Mutating an antibody Fv against zebrafish C2orf76

The target is the UPF0538 protein C2orf76 homolog from Danio rerio: MMCDRAVLTVRLVRSFEHRNFKPLVFKDVNLDQTVDEFISFVKQDISVRAGLPPPFRKFDYDTLKIIHQAHGAKTNELVMSLEDDEKLILREGCRLRACGVANETELAFFKMTDYIKFKADPHSEW

The starting Fv, its heavy (HC) and light (LC) chains each numbered sequentially: VH: QVQLQESGPGLVKPSQTLSLTCSFSGFSLSISGLSFGWIRQPSGKGLEWLAHISPFDVTDYNPSLKSRLTISKDTSKNQVSLKITSVTAADTAVYFCARENSFYYNFDSWGQGTLVTVSS VL: DIQMTQSTSSLSASVGDRVTITCRASQSIGHRLNWYQQKPGKAVKLLIYWASFLQSGVPSRFSGSGSGTDYTLTISSLQQEDFATYFCQQFRSYTFTFGQGTKLEIK

Folding the sequences together gives this model.
């Protein structure tokens, strides 16, 4: 039986260069909502989430990308490919399930302009 | 090298349906993650986005025209098509197809355009 | 629907000039803006994406800036081949809109 509700991990990426990130777990996520609806939901949640440091709360995240490492990357290691953007970056207007999001998927949530800058000069490898 | 070529009827009578096709070379439409759009330009005027088809066949249309527009993709022919119903003289324009980078949301490759004239 | 306004429809300039073309959105678009160049008889070219990033193969004299509702395209030292029409385009929504265009002409 296919589950309509999923558990997703959303890794807030404050900085690619400094590897400044914080994972959040979202339960009972409807995978048939659109990417833009989920982004709005996550932003609303982080505005009121207890225990989230202010720098993570007020950052203008705009883009979700599937992290290749299945289930919970180790806390001291970030594994996010700088490749396969066309496959892994979630397009607004697409439904999460159709974009390849499944139960226990981990997503990076970041500012696209920071990502483009980092890709152009990835001196510190991720 | 990605190349796009529009093909259309040149001349269409009012009230008829305008059908356009865009043929691609240098990549396959079966490659996931690509979007395609149609943009038009009446003589001496600006660009007007008409429609795009995104991965998983998600379609979006210009709201002012959407009741008359249908965009479709045929991966076996490596083509994207646009239909515009009930045309009038206001639909006279150069019609462009373009490839959209789905994750940067930009039209990074355009065809040369094909003129369509709606006249009795 | 997000409207894009290029308040200047035509601009005259000389080779070597610094030129600025402006574009205003009807609401904040969060850097979700592209710039295109159109010359008669040629395919439209992407110049700038995500407000400030230069497309591959575009000369470095082109730059983009802005935030919120106000965006600019700058040509730092105008060349003969830069006389063209320039369009901005928003992608804050998945129903895209273009500005009306700014035609850059030889003075």
């Amino acid at each position: 039986m296919m589950c309509d509700r999923a558990v997703l991990t959303v890794r807030l990426v404050r900085s690619f260069e400094h590897r400044n990130f914080k994972p959040l777990v979202f339960k009972d996520v409807n995978l048939d909502q659109t990417v833009d609806e989920f982004i709005s939901f996550v932003k609303q949640d982080i505005s009121v989430r207890a225990g989230l440091p202010p720098p993570f709360r007020k950052f203008d995240y705009d883009t979700l990308k599937i992290i290749h490492q299945a289930h919970g990357a180790k806390t001291n290691e970030l594994v996010m490919s700088l490749e396969d953007d066309e496959k892994l970056i979630l397009r607004e207007g697409c439904r999460l399930r159709a974009c390849g999001v499944a139960n226990e998927t981990e997503l990076a949530f970041f500012k696209m302009t920071d990502y483009i800058k980092f890709k152009a000069d990835p001196h510190s490898e991720w | 090298q990605v190349q796009l070529q529009e093909s259309g009827p040149g001349l269409v009578k009012p009230s008829q349906t305008l059908s356009l096709t865009c043929s691609f070379s240098g990549f396959s439409l079966s490659i996931s993650g690509l979007s395609f759009g149609w943009i038009r330009q009446p003589s001496g005027k600006g660009l007007e986005w008409l429609a795009h088809i995104s991965p998983f066949d998600v379609t979006d249309y210009n709201p002012s025209l959407k009741s008359r527009l249908t965009i479709s993709k045929d991966t076996s022919k490596n083509q994207v098509s646009l239909k515009i119903t009930s045309v009038t003289a206001a639909d006279t324009a150069v019609y462009f197809c373009a490839r959209e980078n789905s994750f940067y949301y930009n039209f990074d490759s355009w065809g040369q355009g094909t003129l369509v004239t709606v006249s009795s | 629907d997000i409207q894009m306004t290029q308040s200047t429809s035509s601009l005259s300039a000389s080779v070597g000039d610094r030129v600025t073309i402006t574009c205003r959105a009807s609401q904040s678009i969060g850097h979700r803006l592209n710039w295109y160049q159109q010359k008669p008889g040629k395919a439209v070219k992407l110049l700038i994406y995500w407000a400030s990033f230069l497309q591959s193969g575009v000369p470095s004299r082109f730059s983009g800036s802005g935030s919120g509702t106000d965006y600019t395209l700058t040509i730092s030292s105008l060349q003969q081949e830069d006389f063209a029409t320039y369009f901005c385009q928003q992608f804050r929504s998945y129903t895209f809109t273009f500005g009306q265009g700014t035609k850059l002409e030889i003075k």

All structures and binding effects described here are computed, not measured.

1. Q: What do HC Ser54His, Phe56Asn and Val58Glu in CDR-H2 do alongside LC Tyr94Gly in CDR-L3? A: Predicted affinity rises, and this design becomes the reference. HC His54 still rests against target Arg91, while HC Asn56 and Glu58 graze target Ala98. Removing the aromatic rings sacrifices packing and a hydrogen bond to target Asp36, so the contacts do not explain the gain.

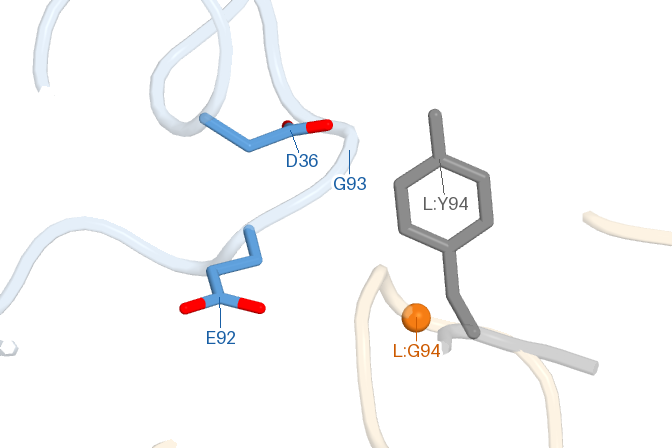
LC Tyr94Gly, old side chain gray and new orange, with target Asp36, Glu92 and Gly93 in blue. Only one of the repeated predictions is pictured each time, with dashes for its possible hydrogen bonds; the description keeps to bonds found in a majority of the models.

2. Q: What happens with HC His54Ser and Glu58Val plus LC Gly94Tyr and Thr95Ser? A: Predicted affinity falls sharply. LC Tyr94 hydrogen-bonds to target Glu92, but HC 54 loses target Arg91, and HC 58 loses target Cys94 and Ala98. These losses may matter, though no mutation is isolated.

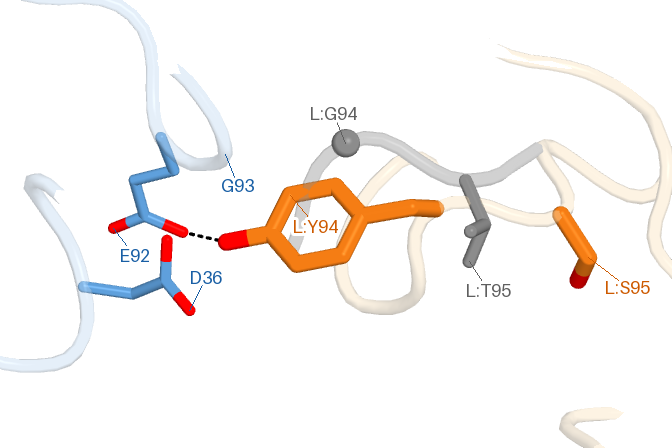
LC Gly94Tyr and Thr95Ser with target Asp36, Glu92 and Gly93.

3. Q: How do HC Glu100Trp and LC Trp50Tyr fare? A: The design is predicted to bind far worse, in a different pose. In CDR-H3, HC 100 trades its salt bridge with target Arg91 for a hydrogen bond to target Glu86. In CDR-L2, the smaller ring keeps target Met112 and Ile116 but loses Asp62 and Thr113.

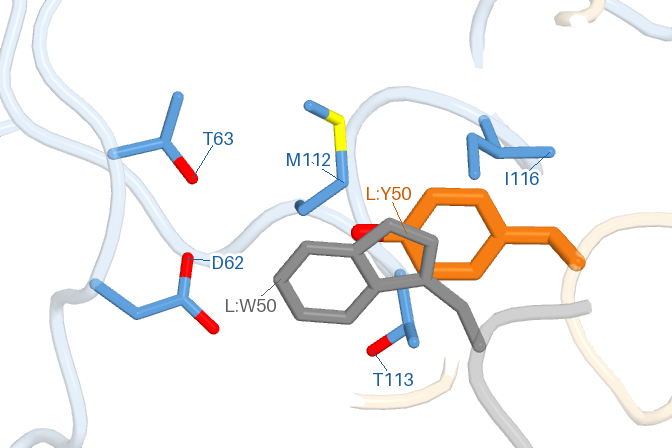
LC Trp50Tyr with target Asp62, Met112, Thr113 and Ile116.

4. Q: What about HC Gly33His in CDR-H1 with LC Arg32Asn in CDR-L1? A: The modelled interaction gets much weaker. The histidine reaches target Glu86 and Lys87, but two salt bridges disappear: LC 32 to target Glu92, and HC Glu100 to target Arg91. The new packing probably cannot replace those charge pairs.

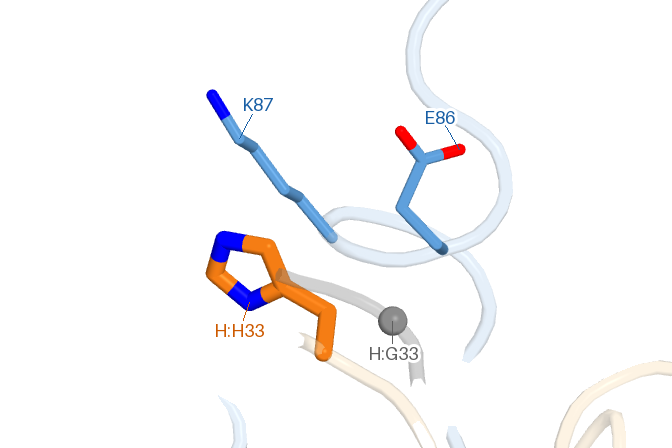
HC Gly33His with target Glu86 and Lys87.

5. Q: What comes of HC His52Trp and LC His31Gln? A: They are predicted to be neutral, and the reference stays. HC 52 still only brushes target Arg91 despite its larger ring, and LC Gln31 lies against target Thr113 as the histidine does.

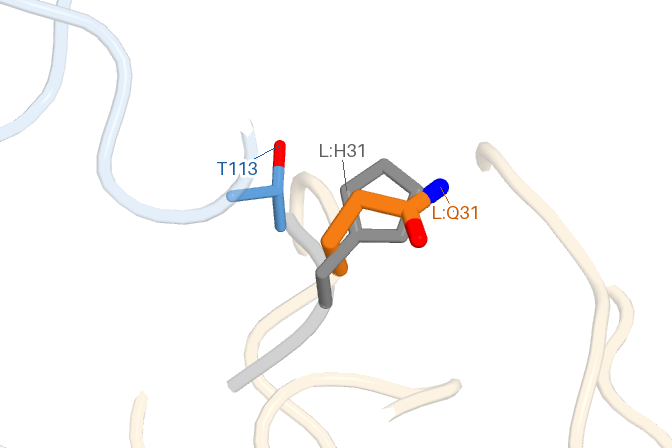
LC His31Gln with target Thr113.

6. Q: How does the interface respond to HC Pro55Leu and Phe103Pro? A: Predicted affinity is slightly higher, making this the new reference. HC Leu55 reaches target Glu86, where proline has no steady contact. HC Pro103 keeps target Asp85 and Glu86 but gives up Ile89, while LC Ser93 gains a hydrogen bond to target Asp36. The gains may narrowly outweigh the loss.

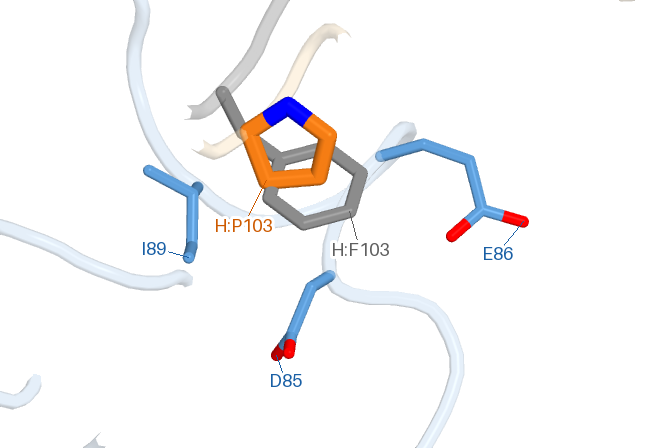
HC Phe103Pro with target Asp85, Glu86 and Ile89.

7. Q: What do HC His52Ala and Ser102Gln change? A: Predicted affinity holds about level, and neither is kept. HC 52 loses its faint contact with target Arg91, and HC 102 its backbone hydrogen bond to it. A new salt bridge from HC Asp60 to that arginine may compensate.

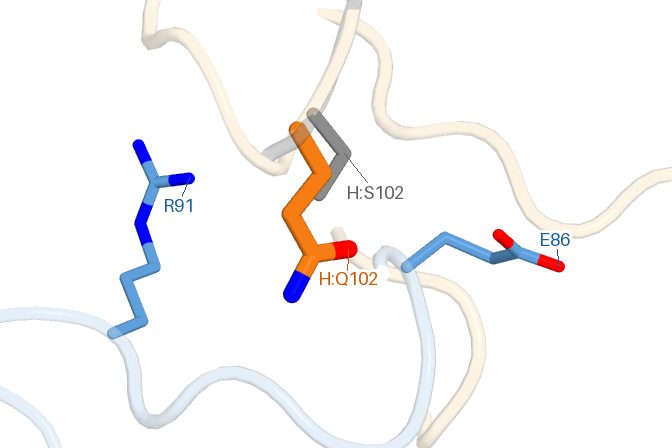
HC Ser102Gln with target Glu86 and Arg91.

8. Q: What if LC Trp50Tyr comes with LC Ser93His? A: The pair is predicted to be neutral, so the reference stands. The tyrosine still covers target Met112 and Ile116, and the histidine preserves hydrogen bonds to target Asp36 and Glu92. This suggests that HC Glu100Trp is the main problem in design 3.

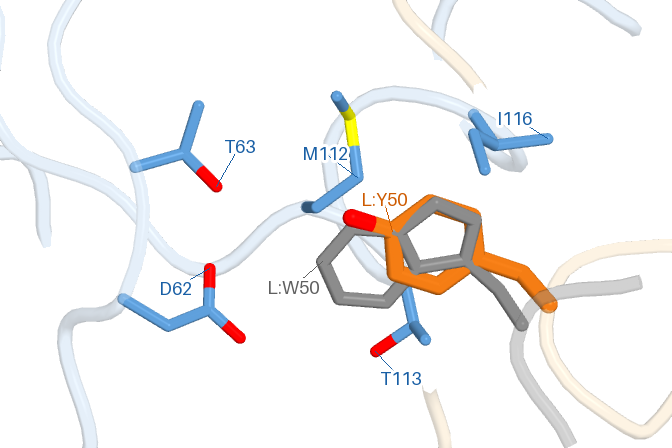
LC Trp50Tyr with target Asp62, Met112, Thr113 and Ile116.

9. Q: How do HC Leu55Pro, Glu58Val and Pro103Phe fare with LC His31Ser? A: The design is predicted to bind worse. HC Phe103 regains target Ile89, but the other mutated positions lose their contacts, including HC 55 with target Glu86. The LC Ser93 hydrogen bond to target Asp36 also goes, plausibly adding to the cost.

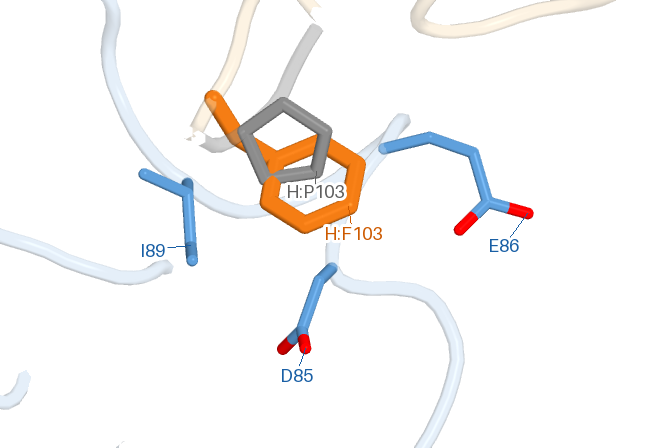
HC Pro103Phe with target Asp85, Glu86 and Ile89.

10. Q: What follows from HC His52Trp and His54Asp with LC Arg32Gln and Trp50Val? A: Predicted affinity is far lower. The complex cannot be modelled reliably, so the new contacts are unknown. Removing both the charge that pairs with target Glu92 and the ring covering target Met112 and Ile116 may contribute.

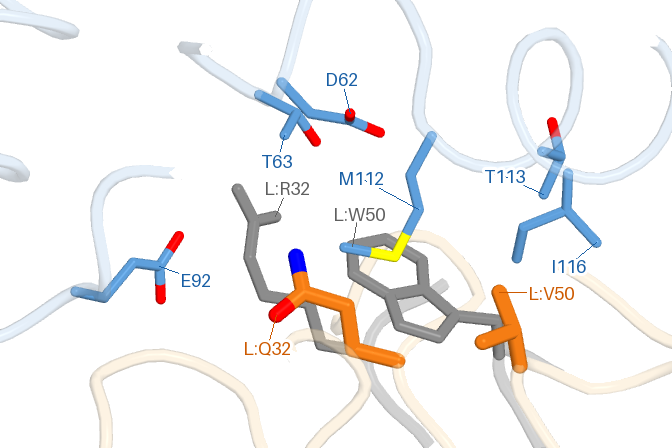
LC Trp50Val and Arg32Gln with target Asp62, Glu92, Met112 and Ile116.

11. Q: And LC Trp50Asn with LC Gly94Lys? A: These are predicted to be strongly deleterious, and the pose is uncertain. A small polar asparagine probably suits hydrophobic target Met112 and Ile116 poorly, though the lysine, replacing a glycine near target Glu92, could share the blame.

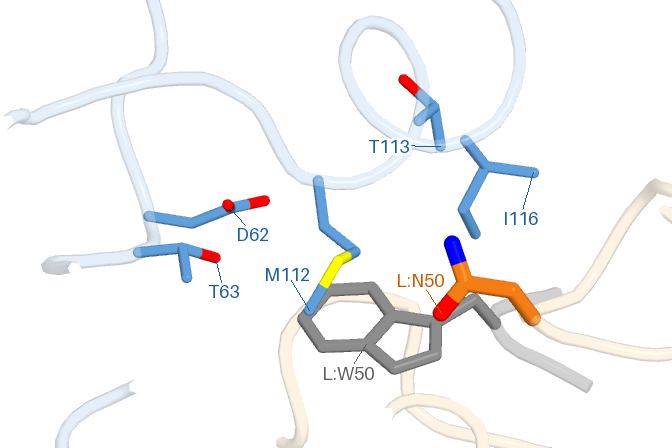
LC Trp50Asn with target Asp62, Met112, Thr113 and Ile116.

12. Q: What do HC His54Ser and Glu58Val do with LC Ser52Ala and Gly94Tyr? A: The modelled interaction gets slightly weaker. HC 54 loses target Arg91, and LC Arg32 its salt bridge to target Glu92. New hydrogen bonds, from LC Tyr94 to target Asp36 and HC Ser35 to target Glu86, may explain why the drop is milder than in design 2.

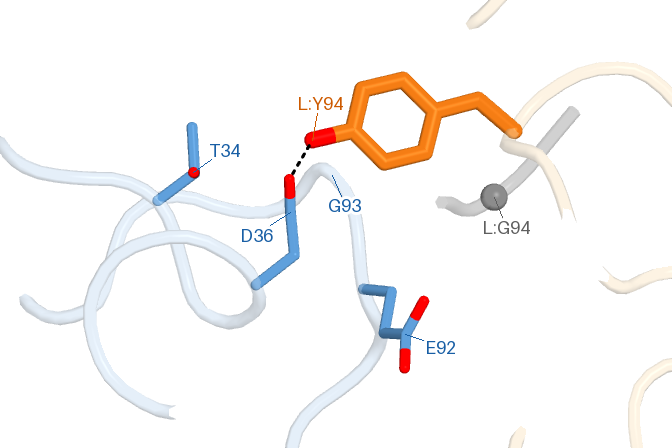
LC Gly94Tyr with target Thr34, Asp36, Glu92 and Gly93.

13. Q: What is the effect of HC Pro103Arg and LC Phe53Tyr? A: Predicted affinity falls. The arginine keeps target Asp85 but loses Glu86 and sits near target Lys119, where like charges may repel. In CDR-L2, the tyrosine keeps target Ile116 but loses Thr113 and Lys117, so either mutation could be responsible.

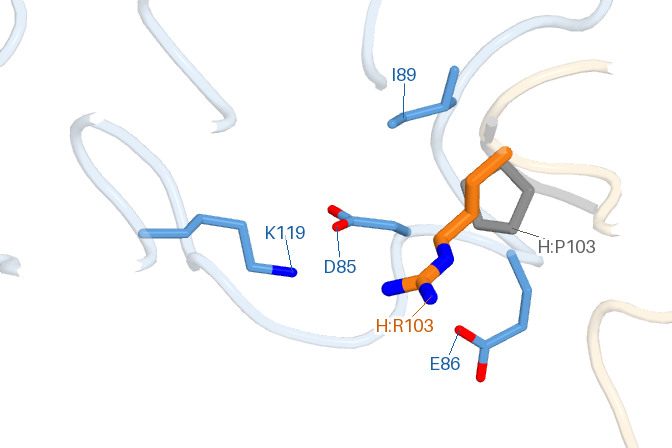
HC Pro103Arg with target Asp85, Glu86, Ile89 and Lys119.

14. Q: How about HC Pro103His and Tyr105Glu with LC Trp50Phe and Arg92Glu? A: This design is predicted to bind much worse, with no dependable pose to interpret. In the reference, HC Tyr105 lies against target Arg91 and hydrogen-bonds to the backbone of target Glu92. Losing that ring and adding acids near the glutamate may both hurt.

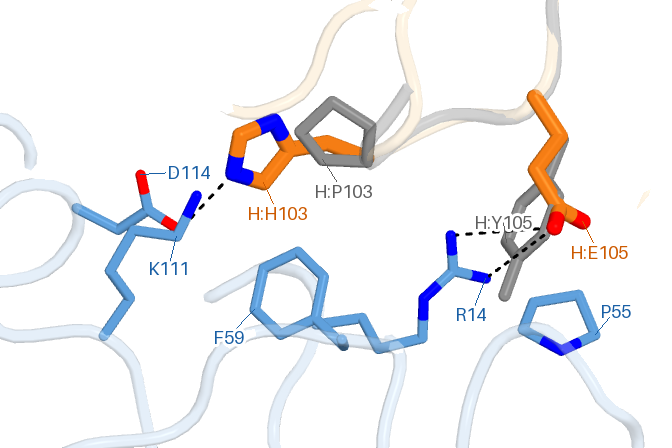
HC Pro103His and Tyr105Glu, with the old binder laid onto the new pose, and target Arg14, Pro55, Phe59, Lys111 and Asp114.

15. Q: What happens with HC Asp60His and LC Ser93Gly? A: Predicted affinity rises, and this becomes the reference. Where aspartate has no steady contact, HC His60 in CDR-H2 settles against target Gly93 and hydrogen-bonds to its backbone. HC Glu58 gains a bond to the backbone of target Arg95, and the LC Gly94 backbone gains one to target Arg91. These seem to outweigh the bonds lost from LC 93 to target Asp36 and HC Ser102 to target Arg91.

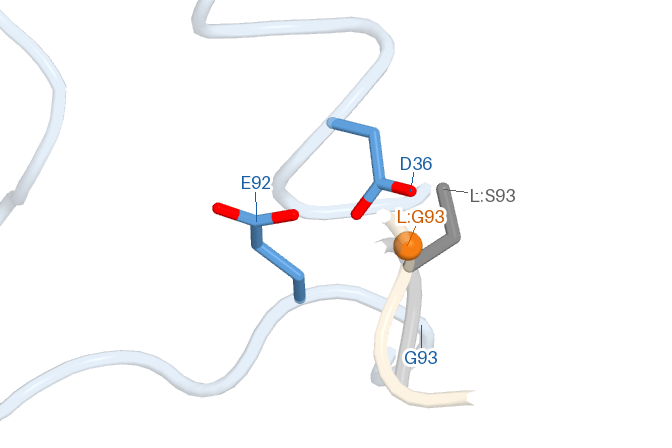
LC Ser93Gly with target Asp36, Glu92 and Gly93.

16. Q: What do HC His54Ser and LC Gly93Ser do? A: Predicted affinity is essentially unchanged, and the reference stays. HC Ser54 only skims target Arg91, while LC Ser93 recovers its hydrogen bond to target Asp36. The effects might cancel, but the result hints that HC His60 matters more than LC Gly93 in design 15.

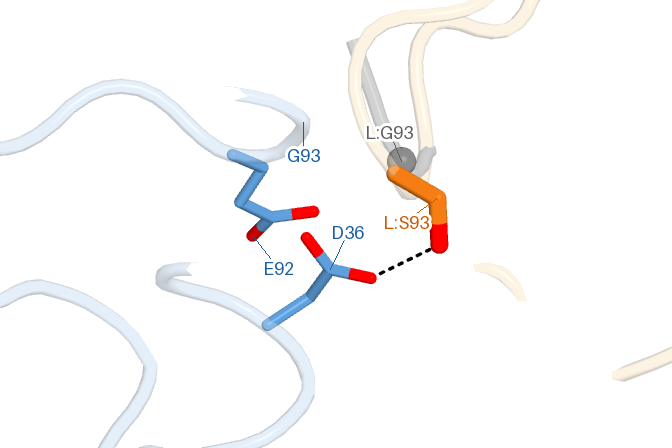
LC Gly93Ser with target Asp36, Glu92 and Gly93.

The best overall is design 15, which also carries the mutations of designs 1 and 6 and is predicted to bind far better than the start: VH: QVQLQESGPGLVKPSQTLSLTCSFSGFSLSISGLSFGWIRQPSGKGLEWLAHIHLNDETHYNPSLKSRLTISKDTSKNQVSLKITSVTAADTAVYFCARENSPYYNFDSWGQGTLVTVSS VL: DIQMTQSTSSLSASVGDRVTITCRASQSIGHRLNWYQQKPGKAVKLLIYWASFLQSGVPSRFSGSGSGTDYTLTISSLQQEDFATYFCQQFRGGTFTFGQGTKLEIK

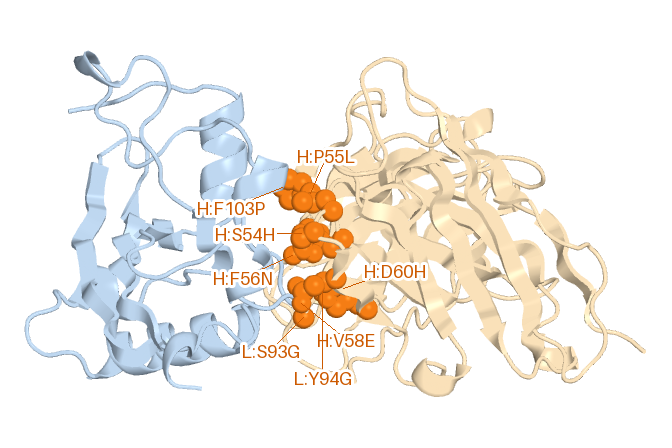
The final complex, target pale blue and binder pale orange, with side chains that differ from the start as orange spheres.

The predictions favor a binder that surrounds the target loop from Arg91 to Arg95. That means complementary charges, HC Glu100 for target Arg91 and LC Arg32 for target Glu92, with the HC Tyr105 ring alongside. Polar HC Asn56, Glu58 and His60 add hydrogen bonds to the target backbone in and beside this loop. Nearby, HC Leu55 and Pro103 are slightly favored as a pair against target Asp85 and Glu86.

Around target Met112 and Ile116, the predictions favor aromatic cover from HC Tyr104 and LC Tyr49, Trp50 and Phe53, with tyrosine apparently tolerated at LC 50. They disfavor designs that break the salt bridges, remove the ring at LC 50 or HC 105, return HC 58 to valine, or put a positive charge near target Lys119. Because every design combines mutations, these preferences for single positions remain inferences.